# Reading an antibody interface with a Streptomyces DUF1918 protein

The surface this antibody Fv covers on its target, a DUF1918 domain-containing protein from Streptomyces, centres on a short loop running into a strand. Glutamate, valine and threonine lie in the loop, followed by glycine, arginine and lysine. A proline, a tryptophan and a charged helical segment complete the site.

Target sequence: MGGGAMKDGKPWVGDAVRDEVTGRKAIVTDVQHGSRYILRPHAGGGPTWVAEDPERLTVVPREQE

Starting antibody: VH: QITLKESGPTLVKPTQTLTLTCSFSGFSLTNPDYGVGWIRQPPGKALEWLALIFWKDVTAHTTSLKTRLTISKDTSKNQVVLTMTNMDPVDTATYYCARRNTSGDDEYLYLDIWGQGTTVTVSS VL: ELVLTQPPSVSAAPGQKVTISCSGSSSNIGYNGVSWYQQLPGTAPKLLIYDNNKRASGIPDRFSGSKSGTSATLGITGLQTGDEADYYCGTWDISLDGLVFGGGTELTVL

Predicted starting complex, target first:
């Protein structure tokens, strides 16, 4: 198990992810009730959005800035 | 050459379940860039997105119809199936399937190849 | 009301230029890339522009796209009678968590 994903293989707060529905890169900022993921744009700026299914997200390596 | 083709009944009665199949060739849903979406267009009206499925089994649905829609795939057959329950005359439309693609730069979603559409009439 | 607003119709003579606007919000055009689709009479939509300003394969450079703030614009120069069609903008809306389209614009070449 890698660092932030040691619990159940799901994304964790601070992980960089790809939202597989849209292809957008994001950072997980919060996880509510174990399944509701609050995302912000990887590049910063703009509104946040929600993924309600962790399978929608693919954890990706954090790129240098 | 990339193609998508819709198939299914052209006439259904109110309350029945509609099942539409999108058969495609020239690409595979094993590729993470690709997905298949369903869009409908009532006669003389605008396009309305219904659902999307991509290389994983996770799906997205328009919120207003989420409880009526199921989308599934058979990757080995290059098919995607849309099921819509409790059909009503207002659901009369041309139904399209289309390939979802994403840009590698900003990873935006767009529909780059469309099927010809199939017209479904809901009438008693 | 539609999430994305387009003029219902535009017209111009052959050889002239038109623009078609698409007005949205920060949850859609202001945040995500815009695509444009052409629908010739009796046919399926065809992708013209994606990611705001990139032309799809085979689309001539007389079709162009741009975005400013929460609005996007499709430009068509050197109008031809074969350009008579309905034109739709589309983008992802993060508040609705869905793909949204404008109401469409009917282009007439007079």
């Amino acid at each position: 198990m890698g660092g932030g994903a040691m619990k159940d293989g799901k994304p964790w707060v601070g992980d960089a992810v790809r939202d597989e529905v849209t292809g957008r890169k994001a950072i997980v900022t919060d996880v509510q009730h174990g399944s509701r993921y609050i995302l912000r744009p990887h590049a910063g700026g703009g509104p946040t959005w929600v993924a309600e299914d962790p399978e929608r997200l693919t954890v990706v390596p954090r790129e240098q800035e | 050459q990339i193609t998508l083709k819709e198939s299914g009944p052209t006439l259904v009665k109110p309350t029945q379940t509609l099942t539409l199949t999108c058969s495609f060739s020239g690409f595979s849903l094993t590729n993470p860039d690709y997905g298949v979406g369903w869009i409908r267009q009532p006669p003389g009206k605008a396009l309305e997105w219904l659902a999307l499925i991509f290389w994983k089994d996770v799906t997205a649905h328009t919120t207003s119809l989420k409880t009526r829609l199921t989308i599934s795939k058979d990757t080995s057959k290059n098919q995607v199936v849309l099921t819509m329950t409790n059909m009503d005359p207002v659901d009369t439309a041309t139904y399209y399937c289309a390939r979802r693609n994403t840009s590698g730069d900003d990873e935006y979603l767009y529909l780059d190849i469309w099927g010809q559409g199939t017209t479904v009439t809901v009438s008693s | 009301e539609l999430v994305l607003t387009q003029p219902p119709s535009v017209s111009a003579a052959p050889g002239q230029k038109v623009t078609i606007s698409c007005s949205g919000s920060s949850s859609n055009i202001g945040y995500n890339g815009v695509s444009w689709y052409q629908q010739l009479p009796g046919t399926a939509p065809k992708l013209l522009i994606y990611d705001n300003n990139k032309r799809a394969s085979g689309i001539p450079d007389r079709f162009s796209g741009s975005k400013s703030g929460t609005s996007a614009t499709l430009g068509i120069t050197g109008l031809q009678t074969g350009d008579e069609a309905d034109y739709y903008c589309g983008t992802w809306d993060i508040s609705l968590d869905g793909l949204v389209f404008g109401g469409g614009t009917e282009l007439t070449v007079l």

All structures and binding effects here are computed, not measured. Antibody residues carry HC (heavy chain) or LC (light chain) and are numbered sequentially along each chain; residues without either label are the target's. Each round is compared with the parent sequence, the best design so far.

## Round 1

In the computational model, do tyrosine in place of HC Phe54, isoleucine in place of HC Lys56 and glutamate in place of LC Asp97 tighten or loosen the complex?

Prediction: They loosen it greatly. In the parent sequence, HC Phe54 rests against target Glu20 and Val21, HC Lys56 hydrogen-bonds to Thr58 and the Glu55 backbone, and LC Asp97 forms a salt bridge with Arg56. The variant cannot be placed reliably, so the cause is unresolved.

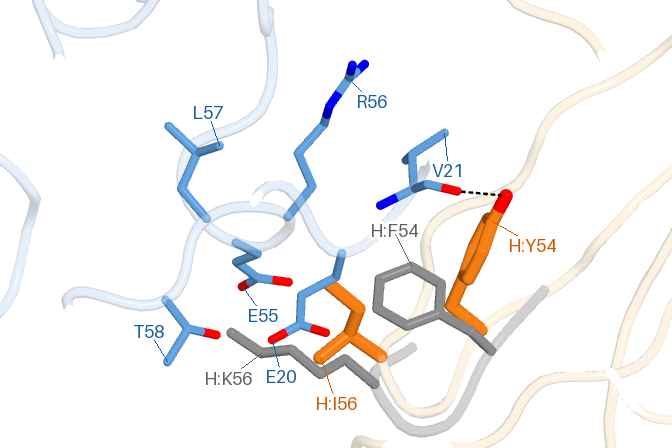
Isoleucine in place of HC Lys56 and tyrosine in place of HC Phe54 (old side chains gray, new orange), with target Glu20, Val21, Glu55 and Thr58 in blue. Dashes in these pictures mark polar contacts in a single prediction; a bond that most other predictions lack is treated as absent in the text.

## Round 2

How would binding shift with threonine in place of HC Val58, glutamate in place of HC Arg100 and aspartate in place of HC Tyr108?

Prediction: It would likely weaken. HC Val58 originally meets target Glu55 and Arg56, HC Tyr108 meets Arg24, and HC Arg100 hydrogen-bonds to the backbone of Glu20 and Val21. Glutamate cannot donate such bonds, which may contribute, but the new contacts are uncertain.

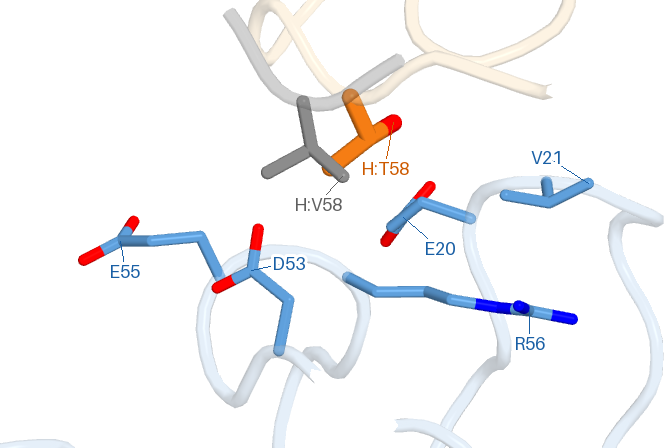
Threonine in place of HC Val58, with target Glu20, Glu55 and Arg56.

## Round 3

Is a variant with histidine in place of HC Arg100, leucine in place of HC Thr102 and tryptophan in place of LC Asp97 likely to gain or lose affinity?

Prediction: Likely to lose a great deal. No dependable structure emerges. Histidine may fall short of the backbone that arginine reaches, leucine may crowd target Gly23, and tryptophan lacks the charge to pair with Arg56.

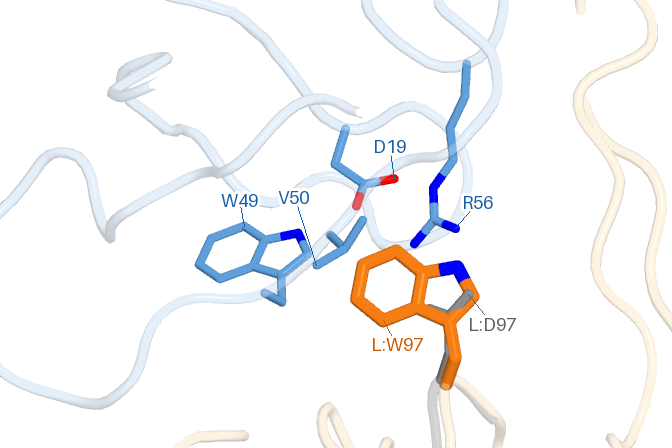
Tryptophan in place of LC Asp97, laid onto the parent's pose, with target Asp19, Trp49 and Arg56.

## Round 4

What happens to binding with phenylalanine in place of HC Trp55, proline in place of HC Thr102 and glycine in place of HC Leu109?

Prediction: Binding probably deteriorates, leaving the starting antibody as the parent sequence. Phenylalanine cannot reproduce tryptophan's hydrogen bond to target Glu20, while proline and glycine could disturb CDR-H3 where it meets Gly23 and Thr22. Without a trustworthy pose, these remain inferences.

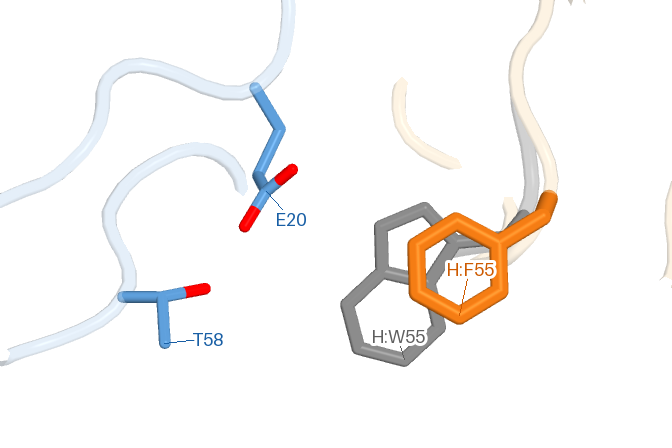
Phenylalanine in place of HC Trp55, with target Glu20 and Thr58.

## Round 5

Does threonine in place of HC Phe54 tighten or loosen the modelled complex?

Prediction: It tightens the complex and enters the parent sequence. This CDR-H2 position now only grazes target Glu20 and Val21. HC Val58 trades contact with Glu55 for Glu20, and HC Lys56 loses its bond to the Glu55 backbone. Perhaps the ring is too bulky here, and a smaller side chain lets the loop settle.

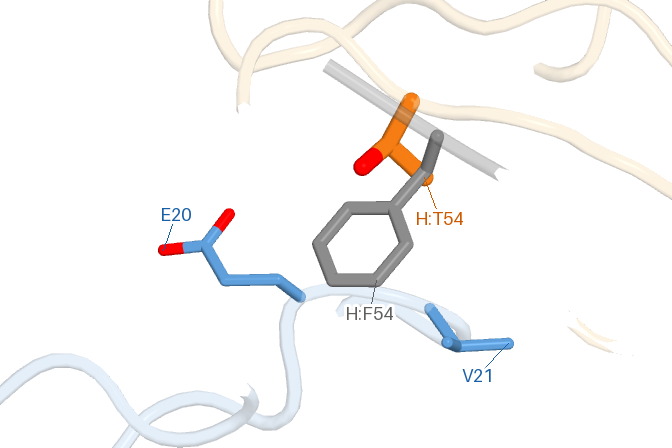
Threonine in place of HC Phe54, with target Glu20 and Val21.

## Round 6

How would binding shift if the binder took on phenylalanine in place of LC Tyr31?

Prediction: It would probably strengthen, and the change is kept. In the current parent sequence, this CDR-L1 tyrosine lies along target Gly45, Gly46 and Pro47, hydrogen-bonding to the Gly46 backbone. Phenylalanine gives up that bond and Gly45 but adds packing against Arg24, Pro41 and Trp49, while HC Leu52 leaves Val21. Shedding the hydroxyl may suit this largely nonpolar patch.

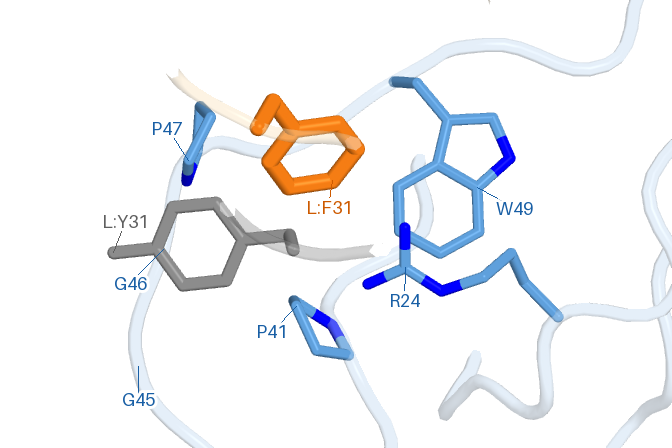
Phenylalanine in place of LC Tyr31, with target Arg24, Pro41, Pro47 and Trp49.

## Round 7

Is the variant with glycine in place of HC Leu109 likely to gain or lose affinity?

Prediction: Likely to lose affinity, so leucine stays. Leucine covers target Thr22, which glycine hardly reaches. Although HC Thr54 gains contact with Glu20, HC Thr102 loses Gly23 and HC Tyr108 loses Arg24, suggesting that leucine also braces CDR-H3.

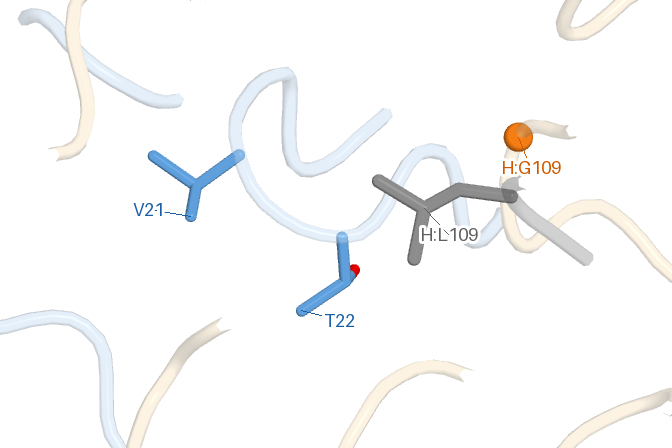
Glycine in place of HC Leu109, with target Val21 and Thr22.

## Round 8

What happens to binding when the binder carries glutamate in place of HC Pro32?

Prediction: Binding probably stays level, and proline is retained. Proline only skims target Arg18 from CDR-H1, whereas glutamate lies against it and forms a salt bridge. The cost of pulling both charges from water may cancel their attraction.

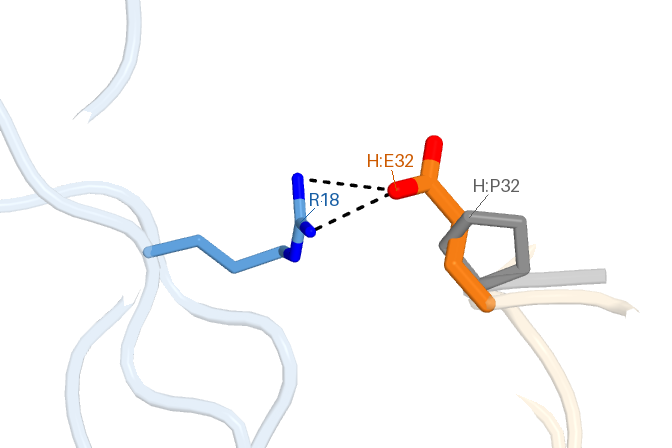
Glutamate in place of HC Pro32, with target Arg18.

## Round 9

Does aspartate in place of HC Thr54 tighten or loosen the modelled complex?

Prediction: It loosens the complex sharply. Where threonine makes light, neutral contact, aspartate puts a negative charge beside target Glu20, so repulsion is the likely cause. HC Glu107 also replaces HC Tyr108 against Arg24. Small size alone seems insufficient here, and threonine stays.

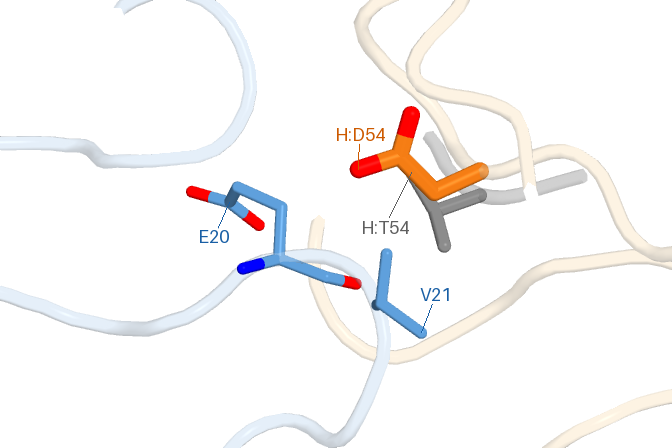
Aspartate in place of HC Thr54, with target Glu20 and Val21.

## Round 10

How would binding shift with asparagine in place of HC Lys56, glutamine in place of HC Glu107 and alanine in place of LC Phe31?

Prediction: It would probably strengthen, and all three join the parent sequence. HC Asn56 stays against target Glu20 without lysine's bond to Thr58. HC Gln107 still meets Lys25 without glutamate's salt bridge. LC Ala31 keeps only Pro47 and the position's backbone hydrogen bond to Arg24. HC Thr54 gains contact with Glu20, but the contacts, mostly losses, do not explain the improvement, and no single change can claim it.

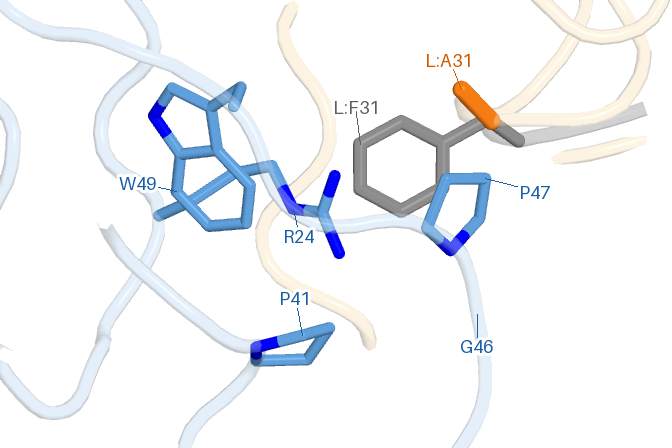
Alanine in place of LC Phe31, with target Arg24, Pro47 and Trp49.

## Round 11

Is affinity likely to rise or fall with tyrosine in place of HC Gln107, aspartate in place of LC Asn32 and histidine in place of LC Asp97?

Prediction: Likely to fall, so none is kept. Tyrosine maintains contact with target Lys25, and LC Asp32 turns a hydrogen bond with Arg24 into a salt bridge. Histidine, however, merely brushes Val50, and the lost bridge to Arg56 may outweigh the new one.

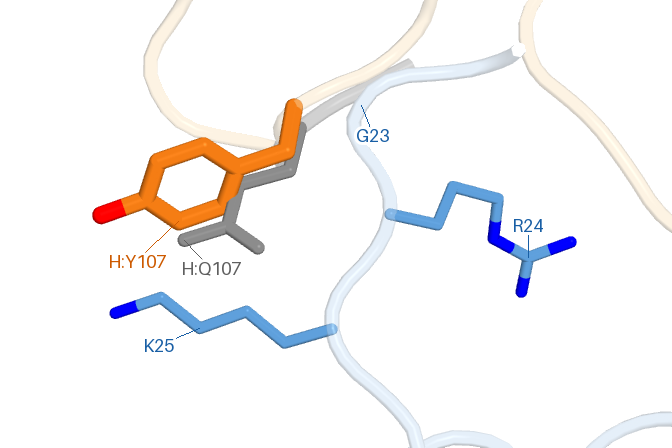
Tyrosine in place of HC Gln107, with target Gly23, Arg24 and Lys25.

## Round 12

What happens to binding with aspartate in place of HC Gln107?

Prediction: Binding probably stays level, and glutamine remains. Glutamine leans on target Lys25, while the shorter aspartate makes only glancing contact from Thr22 to Lys25. That packing apparently contributes little.

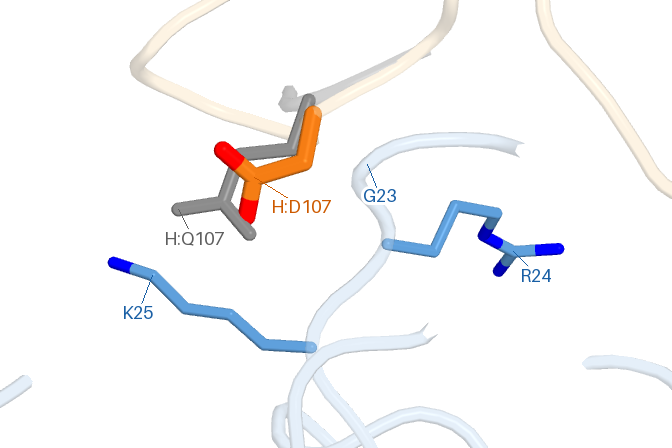
Aspartate in place of HC Gln107, with target Gly23, Arg24 and Lys25.

## Round 13

Do aspartate in place of HC Thr59, glycine in place of HC Arg100 and tyrosine in place of LC Asp97 tighten or loosen the modelled complex?

Prediction: They loosen it greatly and are dropped. The antibody sits differently, with neither HC position holding a stable contact, and LC Tyr97 hydrogen-bonds to target Thr48. Losing arginine's backbone bonds and the Arg56 bridge plausibly matters more than losing threonine's faint touch on Val21.

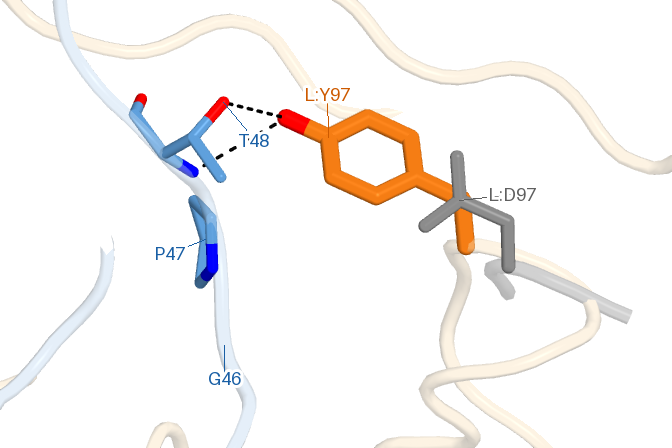
Tyrosine in place of LC Asp97, with the parent laid onto the new pose near target Gly46, Pro47 and Thr48.

## Round 14

How would binding shift with isoleucine in place of LC Asp97?

Prediction: It would likely weaken severely, so aspartate stays. The salt bridge from CDR-L3 to target Arg56 gives way to marginal contact. Because this change comes alone, it is the clearest evidence that the charge pair matters.

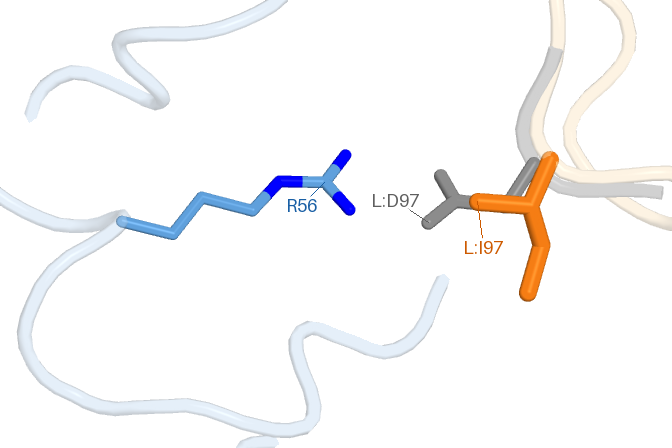
Isoleucine in place of LC Asp97, with target Arg56.

## Round 15

Is a variant with serine in place of HC Thr102 and glutamate in place of both LC Ile94 and LC Asp97 likely to gain or lose affinity?

Prediction: Likely to lose heavily, so it is set aside. Serine eases off target Gly23, and LC Glu97 scarcely meets Arg56. LC Glu94 keeps isoleucine's contact with Trp49 and takes over the Arg56 bridge, but approaches the like-charged Asp19. HC Thr54 and LC Ala31 lose packing, although HC Leu109 gains a backbone bond with Thr22. The acid's exact placement seems important.

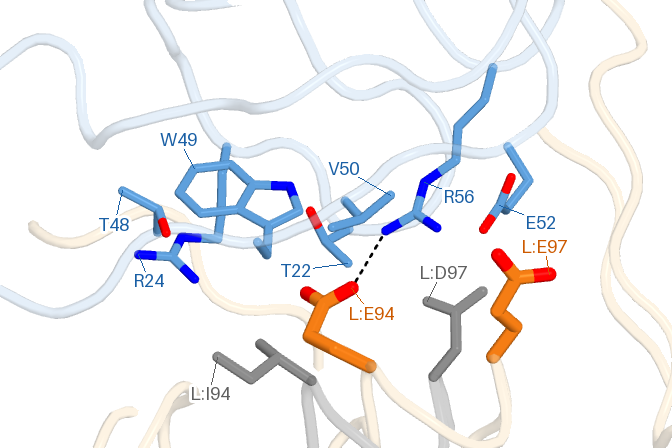
Glutamate in place of LC Ile94 and LC Asp97, with target Trp49, Val50, Glu52 and Arg56.

## Round 16

What happens to binding with aspartate in place of HC Val58?

Prediction: Binding probably deteriorates drastically, and valine stays. Valine nestles against target Glu20 and Arg56; aspartate instead hydrogen-bonds to His42 and the Ala43 backbone. The antibody shifts, shedding other contacts with Glu20, Val21 and Lys25. An acid beside Glu20 may make the former pose too costly.

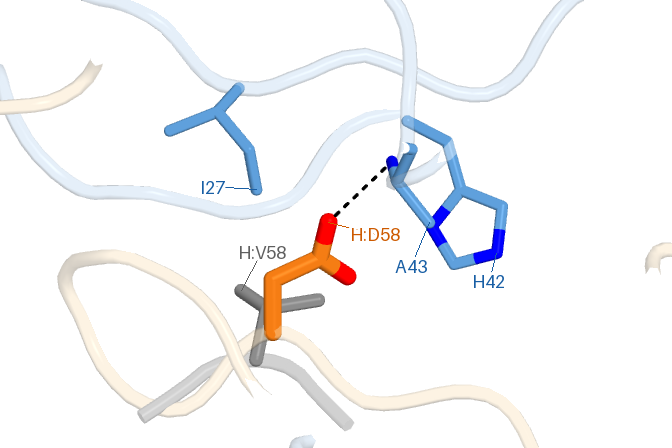
Aspartate in place of HC Val58, with the parent laid onto the new pose near target Ile27, His42 and Ala43.

## Round 17

Do arginine in place of HC Thr59, phenylalanine in place of HC Tyr108 and lysine in place of LC Asp97 tighten or loosen the modelled complex?

Prediction: They loosen it and are not kept. Arginine loses threonine's slight contact with target Val21, phenylalanine preserves packing against Arg24, and HC Leu109 gains a backbone bond with Thr22. Lysine pairs with Glu52, which may be a poor substitute for aspartate's bridge to Arg56.

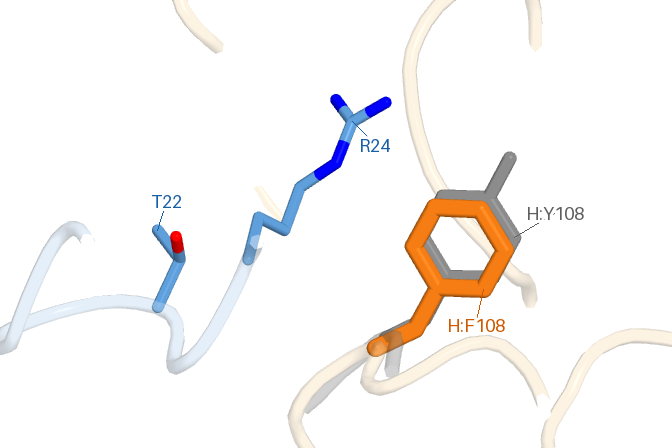
Phenylalanine in place of HC Tyr108, with target Thr22 and Arg24.

## What this target wants from a binder

The best design is that of round 10, carrying HC Thr54, HC Asn56, HC Gln107 and LC Ala31. Its interface is confidently modelled, and its predicted binding is far better than the starting antibody's.

Final antibody: VH: QITLKESGPTLVKPTQTLTLTCSFSGFSLTNPDYGVGWIRQPPGKALEWLALITWNDVTAHTTSLKTRLTISKDTSKNQVVLTMTNMDPVDTATYYCARRNTSGDDQYLYLDIWGQGTTVTVSS VL: ELVLTQPPSVSAAPGQKVTISCSGSSSNIGANGVSWYQQLPGTAPKLLIYDNNKRASGIPDRFSGSKSGTSATLGITGLQTGDEADYYCGTWDISLDGLVFGGGTELTVL

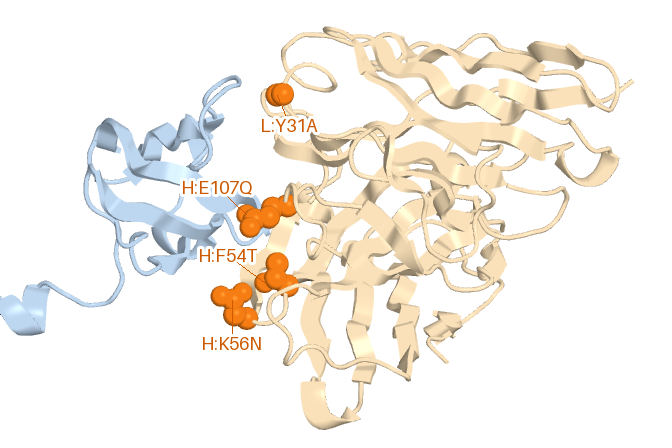
The final complex, with the target pale blue, the binder pale orange and side chains that differ from the start as orange spheres.

The predictions favor LC Asp97 paired with target Arg56, nonpolar HC Val58 against Glu20 and Arg56, HC Leu109 covering Thr22, and a small, neutral residue at HC position 54. They also support keeping the hydrogen-bond donors HC Arg100 and HC Trp55, and LC Ile94 against Trp49, though these are only changed in combination.

At LC position 31, phenylalanine is preferred to tyrosine, yet the best design manages with alanine, so a ring appears optional. HC position 107 accepts glutamine or aspartate about equally.

The predictions disfavor acids near target Glu20, glycine at HC position 109 and every variant that replaces LC Asp97. A new salt bridge elsewhere is no guarantee of better computed binding.